Engineer: A tryptophan sits in a short helix near the end of our target, the T3SS (YopN, CesT) and YbjN peptide-binding chaperone 1 from Micromonospora.

The target sequence is: MNRTDGKAIAALFEQIGWTCEVVDEHTVVTGYRCPVPGYHYPLLIEVKATPHWVYLRALLQREVSFAARGPVLRLISELNVHSRQAKFLLVQGCVVIQAEVPAVQWHPGVFQDMLQTVCRLGTYSGVEISVLATDLTVGVLFEAVQRRAEEADAHTLLGQPEQELDFDISVNRIQDWSQPSEGDA

The starting nanobody is: QVKLEESGGGLVQAGGSLRLSCAASERLSGDYTMAWFRQAPGAEREFVAVIRWSDGSTYYADSVKGRFTISRDNAKVTVYLQMNNLKREDTAVYFCAVGGKFGSYTQPEQYDYWGQGTQVTVSS

Here is the predicted structure of the unmutated complex.
């Protein structure tokens, strides 16, 4: 019980010089600023322990427009071919990077490896994903053309992601944690 | 843009004390961190201390623990670094920085705004 409670997870962050917040007995949140030239690219990071698994999830892109979801899915599918330990997911309209490990295997070395991997993936791929997800002109045009062709000729056999991941990254807890508010009274 | 201005640097004898101040040009809202870094000639910028604004939590580099104290004045968005028992190794330009609520507080790239620095020189 001790190694996966929220205070124990927070101690792992503190040991590596990383601020965080315990949000409940099994959940810690933090963040990372991906070092990308000319851009502010924040990841909101959640570590959540269950009895059998510990999840480390980074919210990379909030709201992906409906029209951009096809192009985003195609991109992250390609990125996942080459990633190890972690993967990109489109969950409830958000792009997340997730790593997980069995709870019995949770220890400081695995924590550090998972965190480093997720932050590295966000740094390497986050700008491309964010641009695609928020550039409605480019994403909408590519997706709309492909969707109309597919819907006119055949129905898709791909299932809906109705069995969404059972995680609770709370968008209501998201203030811009990566930047102080600028001079607003 | 937030501007940060450090003050309080100078020349001091080994074993002496100095107090650095860093004031922000505007009020900051939300939760944030303020930190001190230092850079000796030819070296990389090194983490010294950080304070999280909302709850006052503080963290220190091992090299300064027990000698340096970071503190704040909420009313003026000012952070202080009390440096006691100064050593020659503490000679550096000291920089104030502001970053977000979360992240690796020891890495300079995690901070958005930086001051111009104030020189601290510890003589034997």
């Amino acid at each position: 019980m001790n190694r996966t409670d929220g205070k124990a997870i927070a101690a792992l962050f503190e040991q590596i010089g990383w601020t965080c917040e315990v949000v409940d007995e099994h959940t810690v949140v933090t963040g990372y600023r991906c070092p990308v030239p000319g851009y502010h690219y924040p990841l909101l990071i959640e570590v959540k322990a269950t009895p059998h698994w510990v999840y480390l999830r980074a919210l990379l892109q909030r709201e992906v427009s409906f029209a951009a979801r096809g192009p985003v899915l195609r991109l992250i599918s390609e990125l996942n071919v080459h990633s190890r330990q972690a993967k990109f997911l489109l969950v409830q309209g958000c792009v997340v990077i997730q790593a997980e490990v069995p709870a019995v295997q949770w220890h400081p070395g695995v924590f550090q490896d998972m965190l480093q991997t997720v932050c590295r993936l966000g740094t390497y791929s986050g700008v491309e994903i964010s641009v695609l997800a928020t550039d409605l002109t480019v994403g909408v045009l590519f997706e709309a053309v492909q969707r109309r062709a597919e819907e006119a000729d055949a129905h898709t056999l791909l299932g809906q992601p109705e069995q969404e991941l059972d995680f609770d990254i709370s968008v209501n807890r998201i203030q811009d944690w990566s930047q102080p508010s600028e001079g607003d009274a | 843009q937030v501007k940060l201005e450090e003050s309080g640097g100078g020349l001091v004898q080994a074993g002496g004390s100095l107090r650095l101040s860093c004031a922000a040009s505007e009020r900051l809202s939300g939760d944030y961190t303020m930190a001190w870094f230092r850079q000796a000639p030819g070296a990389e910028r090194e983490f010294v201390a950080v304070i999280r604004w909302s709850d006052g939590s503080t963290y220190y580099a091992d090299s300064v623990k027990g000698r340096f104290t970071i503190s704040r004045d909420n009313a003026k968005v000012t952070v202080y670094l009390q440096m006691n028992n100064l050593k020659r190794e503490d000679t550096a330009v000291y920089f104030c920085a502001v970053g977000g609520k979360f992240g690796s507080y020891t890495q300079p790239e995690q901070y958005d705004y930086w001051g111009q620095g104030t020189q601290v020189t510890v003589s034997s």

How do they meet?

Analyst: That tryptophan is Trp177, numbering sequentially along each chain rather than by an antibody scheme. The binder's CDR3 touches it, runs along target residues 17 to 21 and reaches the strand carrying Arg33, while CDR1 meets the target's tail around Pro180. Every structure and binding outcome here is computed, not measured.

Engineer: What happens with binder tryptophan 53 to leucine, tyrosine 105 to valine and glutamine 110 to serine?

Analyst: The variant ranks far worse, with no reliable pose. In CDR3, Tyr105 originally packs against target residues 17 to 19, and Gln110 against target Tyr32 and Arg33. Trp53, in CDR2, has no steady contact. No single mutation can be blamed.

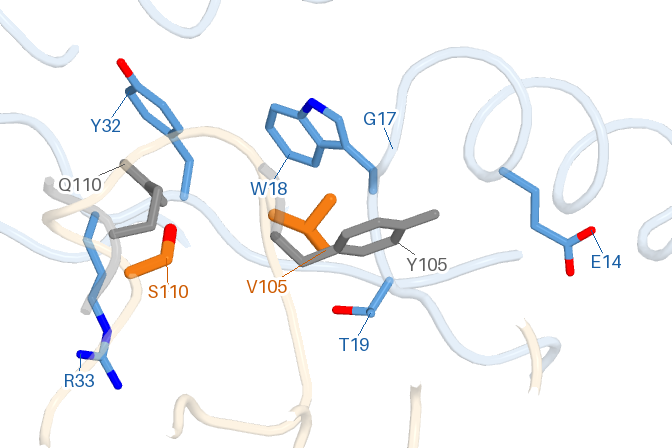
Tyrosine 105 to valine and glutamine 110 to serine, with old side chains gray, new ones orange and target residues, including Trp18 and Arg33, blue. Here and below, any dashes link polar atoms that lie close in one sampled model; the text goes by what most predictions agree on, which may be fewer bonds.

Engineer: And serine 104 to proline, in CDR3?

Analyst: Predicted affinity increases, making this the best design so far. Serine touches target Trp18, while proline packs against both Trp18 and target Tyr32. Its compact ring probably suits these aromatics and may stiffen the loop.

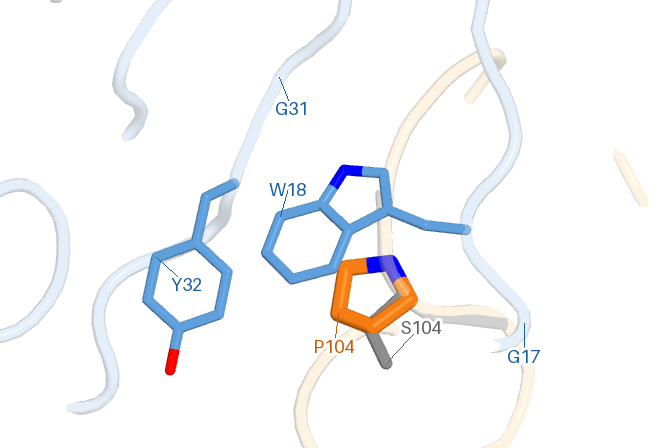
Serine 104 to proline, beside target Trp18 and Tyr32.

Engineer: What about adding tryptophan 53 to methionine, phenylalanine 102 to tryptophan and proline 108 to leucine?

Analyst: This is a better predicted binder, and all three carry forward. At CDR3 position 102, tryptophan keeps phenylalanine's contacts with target Cys20, Glu21, Val29 and Thr30, leaves Gly31, and adds Thr19, Leu44, Ile174 and Trp177. A larger ring plausibly fills this partly hydrophobic patch better. Positions 53 and 108 make no steady contact, but their contribution cannot be separated out.

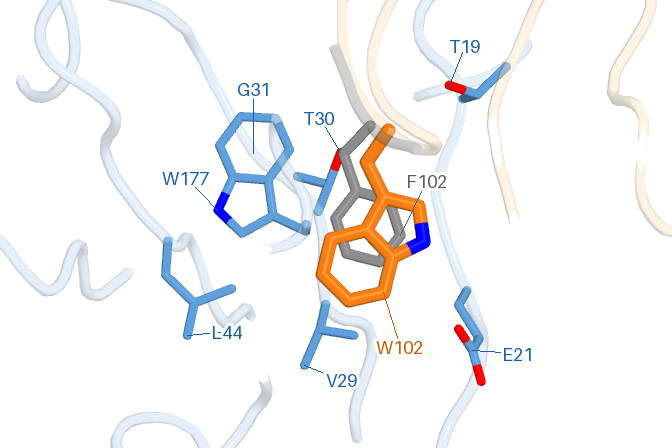
Phenylalanine 102 to tryptophan near target Val29, Leu44 and Trp177, with the old binder laid onto the new pose.

Engineer: How does tyrosine 105 to asparagine fare?

Analyst: It ranks worse than the best design so far. Asparagine keeps the backbone bond to target Gly17 and adds hydrogen bonds to Gly17 and Thr19, but loses tyrosine's packing. The new bonds apparently do not make up for that.

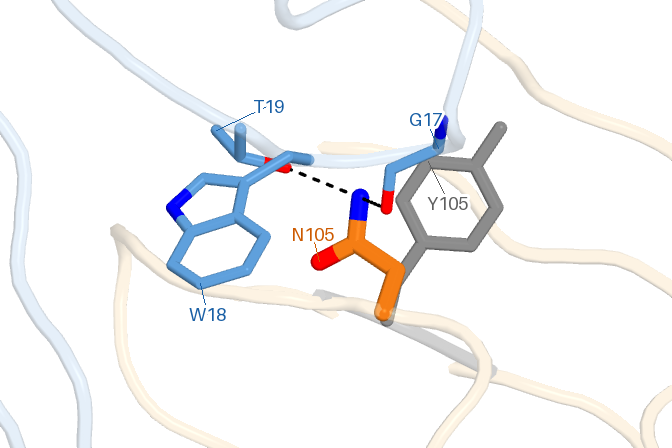
Tyrosine 105 to asparagine, by target Gly17, Trp18 and Thr19.

Engineer: And tryptophan 102 to leucine?

Analyst: That is predicted to diminish binding. Leucine retains only target Cys20, Val29 and Thr30, and binder Lys101 loses its backbone bond to target Trp177. Hydrophobicity without the broad ring seems insufficient, so tryptophan stays.

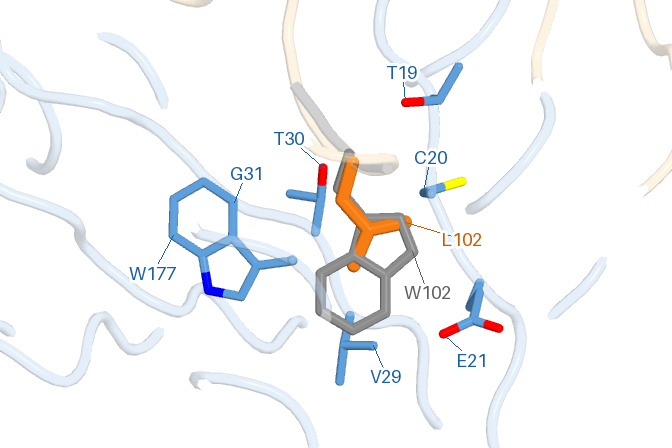
Tryptophan 102 to leucine, with target Cys20, Val29, Thr30 and Trp177.

Engineer: What does glycine 103 to isoleucine do, next door?

Analyst: It is predicted to be tolerated, ranking about the same, and glycine stays. Both residues bond to target Thr19 through their backbone, and the added side chain finds no packing partner.

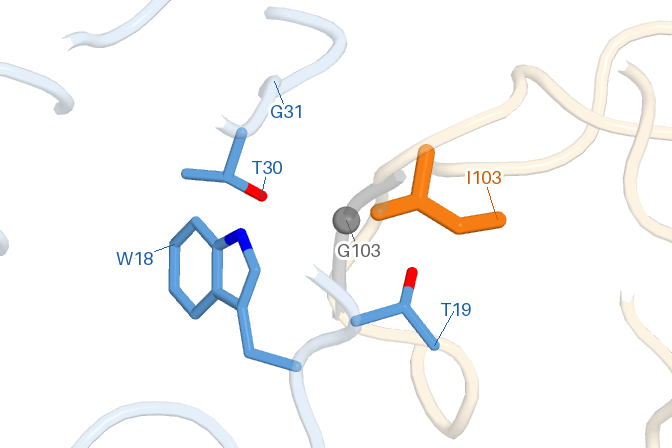
Glycine 103 to isoleucine, near target Thr19 and Thr30.

Engineer: How about proline 104 to tyrosine?

Analyst: Predicted affinity decreases sharply. Tyrosine still touches target Trp18 and Tyr32, but the pose shifts, and binder Lys101 loses its bonds to target Thr19 and Trp177. The bulkier residue may keep the loop from seating as before.

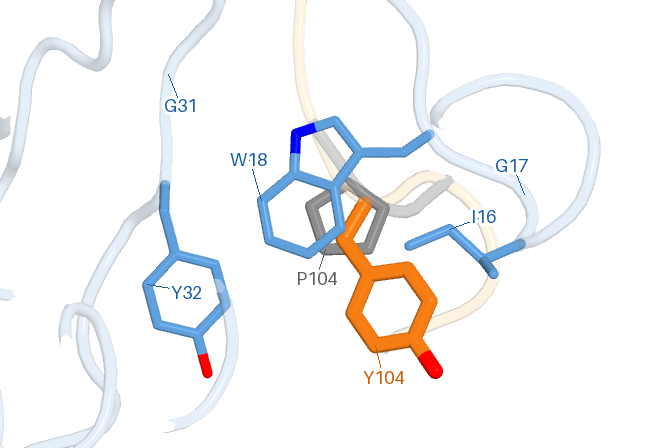
Proline 104 to tyrosine, beside target Trp18 and Tyr32.

Engineer: And glycine 103 to proline?

Analyst: It is a much poorer predicted binder, with no dependable pose. Proline lacks an amide hydrogen and restricts the backbone, which probably disrupts the pairing that glycine makes with target Thr19.

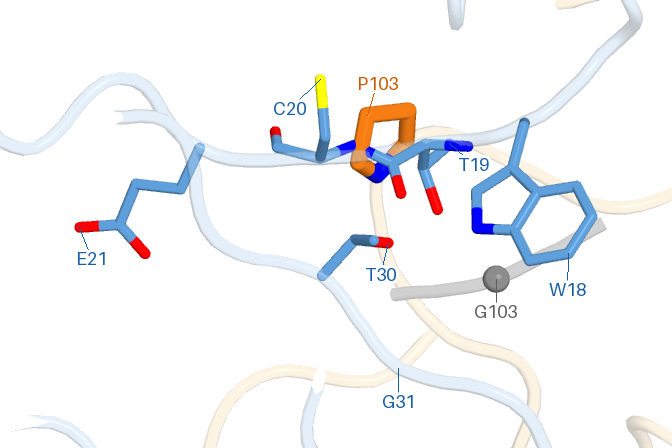
Glycine 103 to proline near target Thr19, with the variant laid onto the earlier design's pose.

Engineer: What about glycine 103 to tyrosine?

Analyst: That ranks far worse. The bonds to target Thr19 survive, but in CDR1, Leu28 leaves target Pro180 and Ser29 loses its backbone bond to target Ser181. Since isoleucine fits, the large ring may be the difficulty, though the local contacts do not show why.

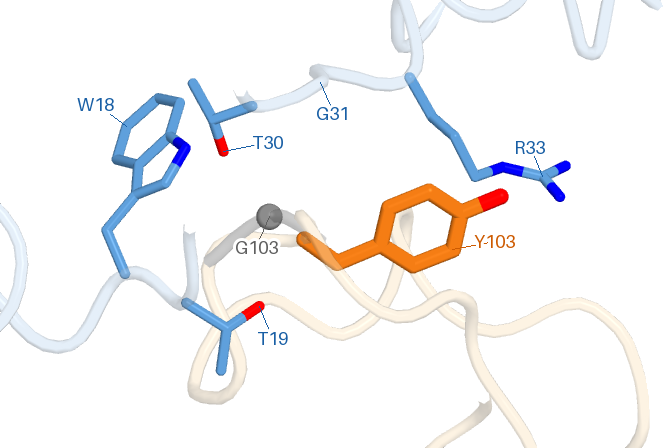
Glycine 103 to tyrosine, with target Trp18, Thr19 and Thr30.

Engineer: And glutamine 110 to tryptophan?

Analyst: The mutation is predicted to be severely damaging. Tryptophan still packs on target Arg33, but loses glutamine's hydrogen bond to that residue's backbone and its contact with target Tyr32. Binder Glu109 also leaves target Pro35. A slender, polar side chain appears to suit this strand better.

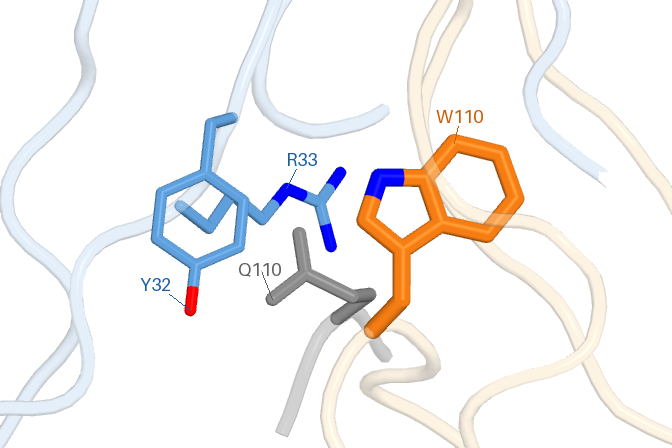
Glutamine 110 to tryptophan, by target Tyr32 and Arg33.

Engineer: What comes of proline 104 to alanine?

Analyst: Predicted affinity decreases steeply. Alanine keeps target Trp18 but loses target Tyr32, and binder Leu28 and Val98 come away from target Pro180. With both smaller and larger replacements faring badly, proline's shape and backbone constraint probably matter.

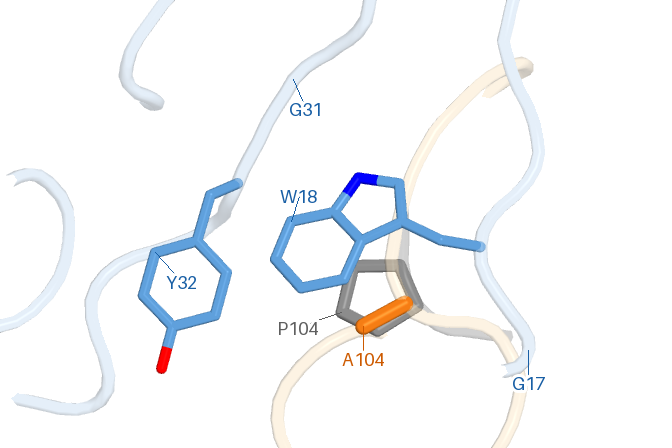
Proline 104 to alanine, near target Trp18 and Tyr32.

Engineer: What about the binder's own tyrosine 32 to tryptophan, in CDR1?

Analyst: Predicted binding is essentially unchanged, and tyrosine stays. Tryptophan gives up the packing on target Pro180, and backbone bonds to target Ser181 and Trp177 disappear elsewhere. The contacts do not explain why this costs so little.

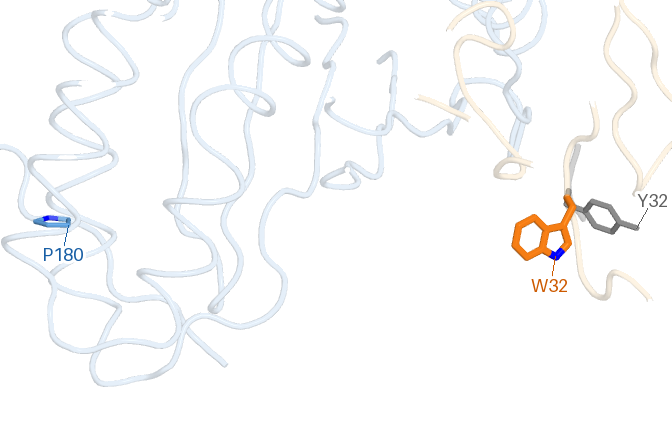
Binder tyrosine 32 to tryptophan, with target Pro180.

Engineer: How do glycine 103 to arginine, tyrosine 105 to phenylalanine and glutamate 109 to lysine do together?

Analyst: They rank far worse, and the placement becomes uncertain. The original residues bond to the target at Thr19, Gly17, and Arg33 and His40, respectively. Added bulk at 103 or reversed charge near Arg33 could interfere, but neither is isolated.

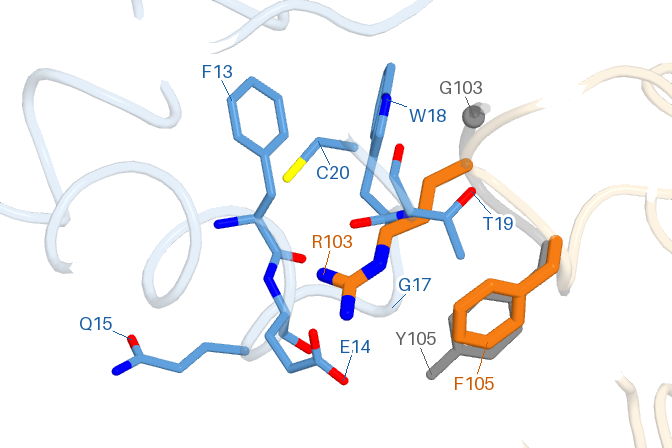
Glycine 103 to arginine and tyrosine 105 to phenylalanine near target Gly17 and Thr19, with the variant laid onto the earlier design's pose.

Engineer: And tryptophan 102 to valine, glutamine 107 to lysine and glutamine 110 to leucine?

Analyst: This is a far poorer predicted binder, without a trustworthy pose. It removes the broad ring at 102 and the amide that bonds to target Arg33, both costly to replace singly. Gln107, also in CDR3, only grazes target Tyr32, and its share is unknown.

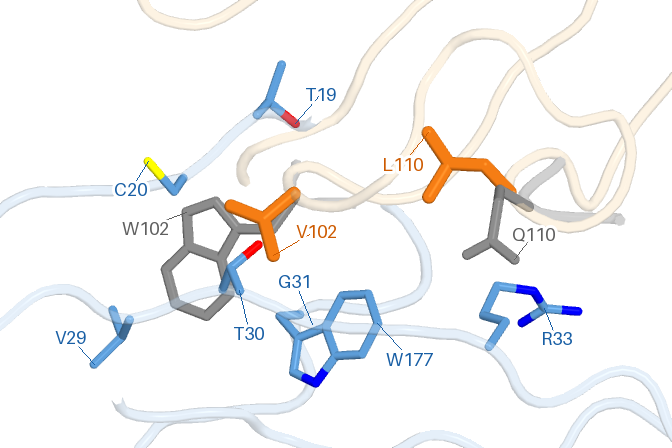
Tryptophan 102 to valine and glutamine 110 to leucine near target Val29 and Arg33, with the variant laid onto the earlier design's pose.

Engineer: What about tyrosine 105 to lysine?

Analyst: It is predicted to boost binding and becomes the best design so far. Lysine gives up packing on target Gly17 and Trp18, but keeps the Gly17 backbone bond and, unlike asparagine, packs on Thr19. Binder Tyr59, in CDR2, now settles against target Ile16 and Gly17. A long, slim chain may preserve contact while leaving that neighbor room; no salt bridge from the lysine appears.

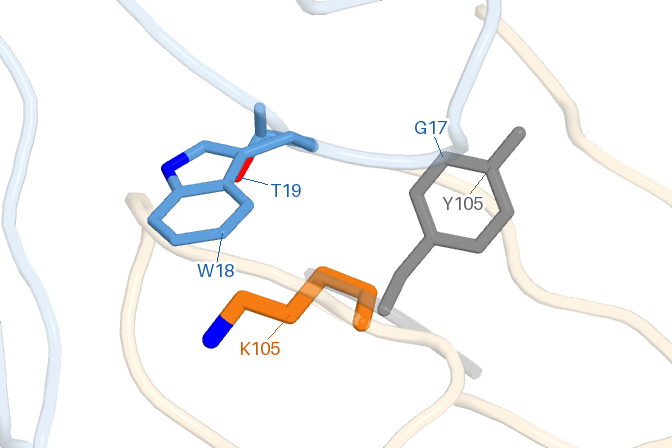
Tyrosine 105 to lysine, by target Gly17, Trp18 and Thr19.

Engineer: And tryptophan 102 to phenylalanine, proline 104 to methionine and glutamate 109 to threonine?

Analyst: The combination ranks far worse. Phenylalanine misses target Leu44 and Trp177, and methionine loses proline's contact with target Tyr32, although threonine keeps Pro35 and adds packing on His40. CDR1 also loses backbone bonds to target Ser181 and Gly183. The losses at 102 and 104 are plausible causes, but cannot be separated.

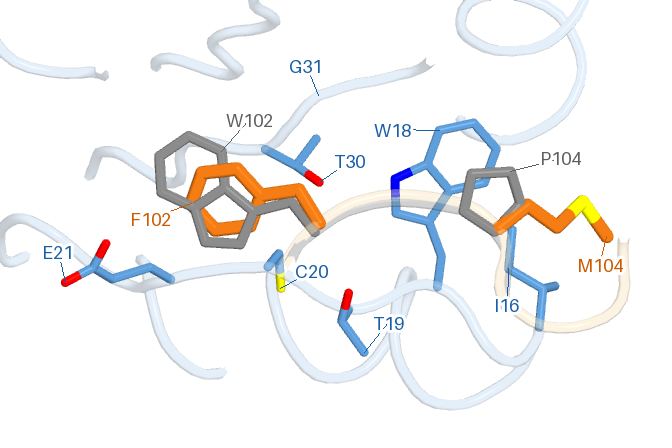
Tryptophan 102 to phenylalanine and proline 104 to methionine, with target Trp18, Cys20 and Thr30.

Engineer: Which design comes out best overall?

Analyst: The one carrying Met53, Trp102, Pro104, Lys105 and Leu108. It ranks far better than the start, with a confidently predicted interface.

Its sequence is: QVKLEESGGGLVQAGGSLRLSCAASERLSGDYTMAWFRQAPGAEREFVAVIRMSDGSTYYADSVKGRFTISRDNAKVTVYLQMNNLKREDTAVYFCAVGGKWGPKTQLEQYDYWGQGTQVTVSS

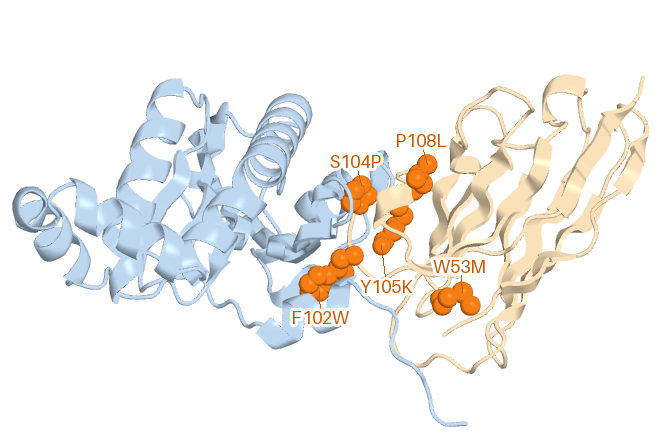
The whole final complex, with the target pale blue, the binder pale orange and side chains that differ from the start as orange spheres.

Engineer: So what does this target want from a binder?

Analyst: The predictions favor a CDR3 whose backbone pairs with target Gly17, Thr19 and Trp177. They favor a broad aromatic at binder position 102, reaching target Val29, Leu44 and Trp177, and proline at 104 against target Trp18 and Tyr32. Position 103 accepts glycine or isoleucine, 105 does best with lysine lying against target Thr19, and 110 with glutamine bonding to the backbone of target Arg33. Binder Asp112's salt bridge to Arg33 and CDR1's contacts with the tail support the modelled pose, though Asp112 is never varied.

The predictions disfavor smaller aliphatic residues at 102, proline or tyrosine at 103, replacing Pro104, trading packing for short polar contacts at 105, and a bulky ring at 110.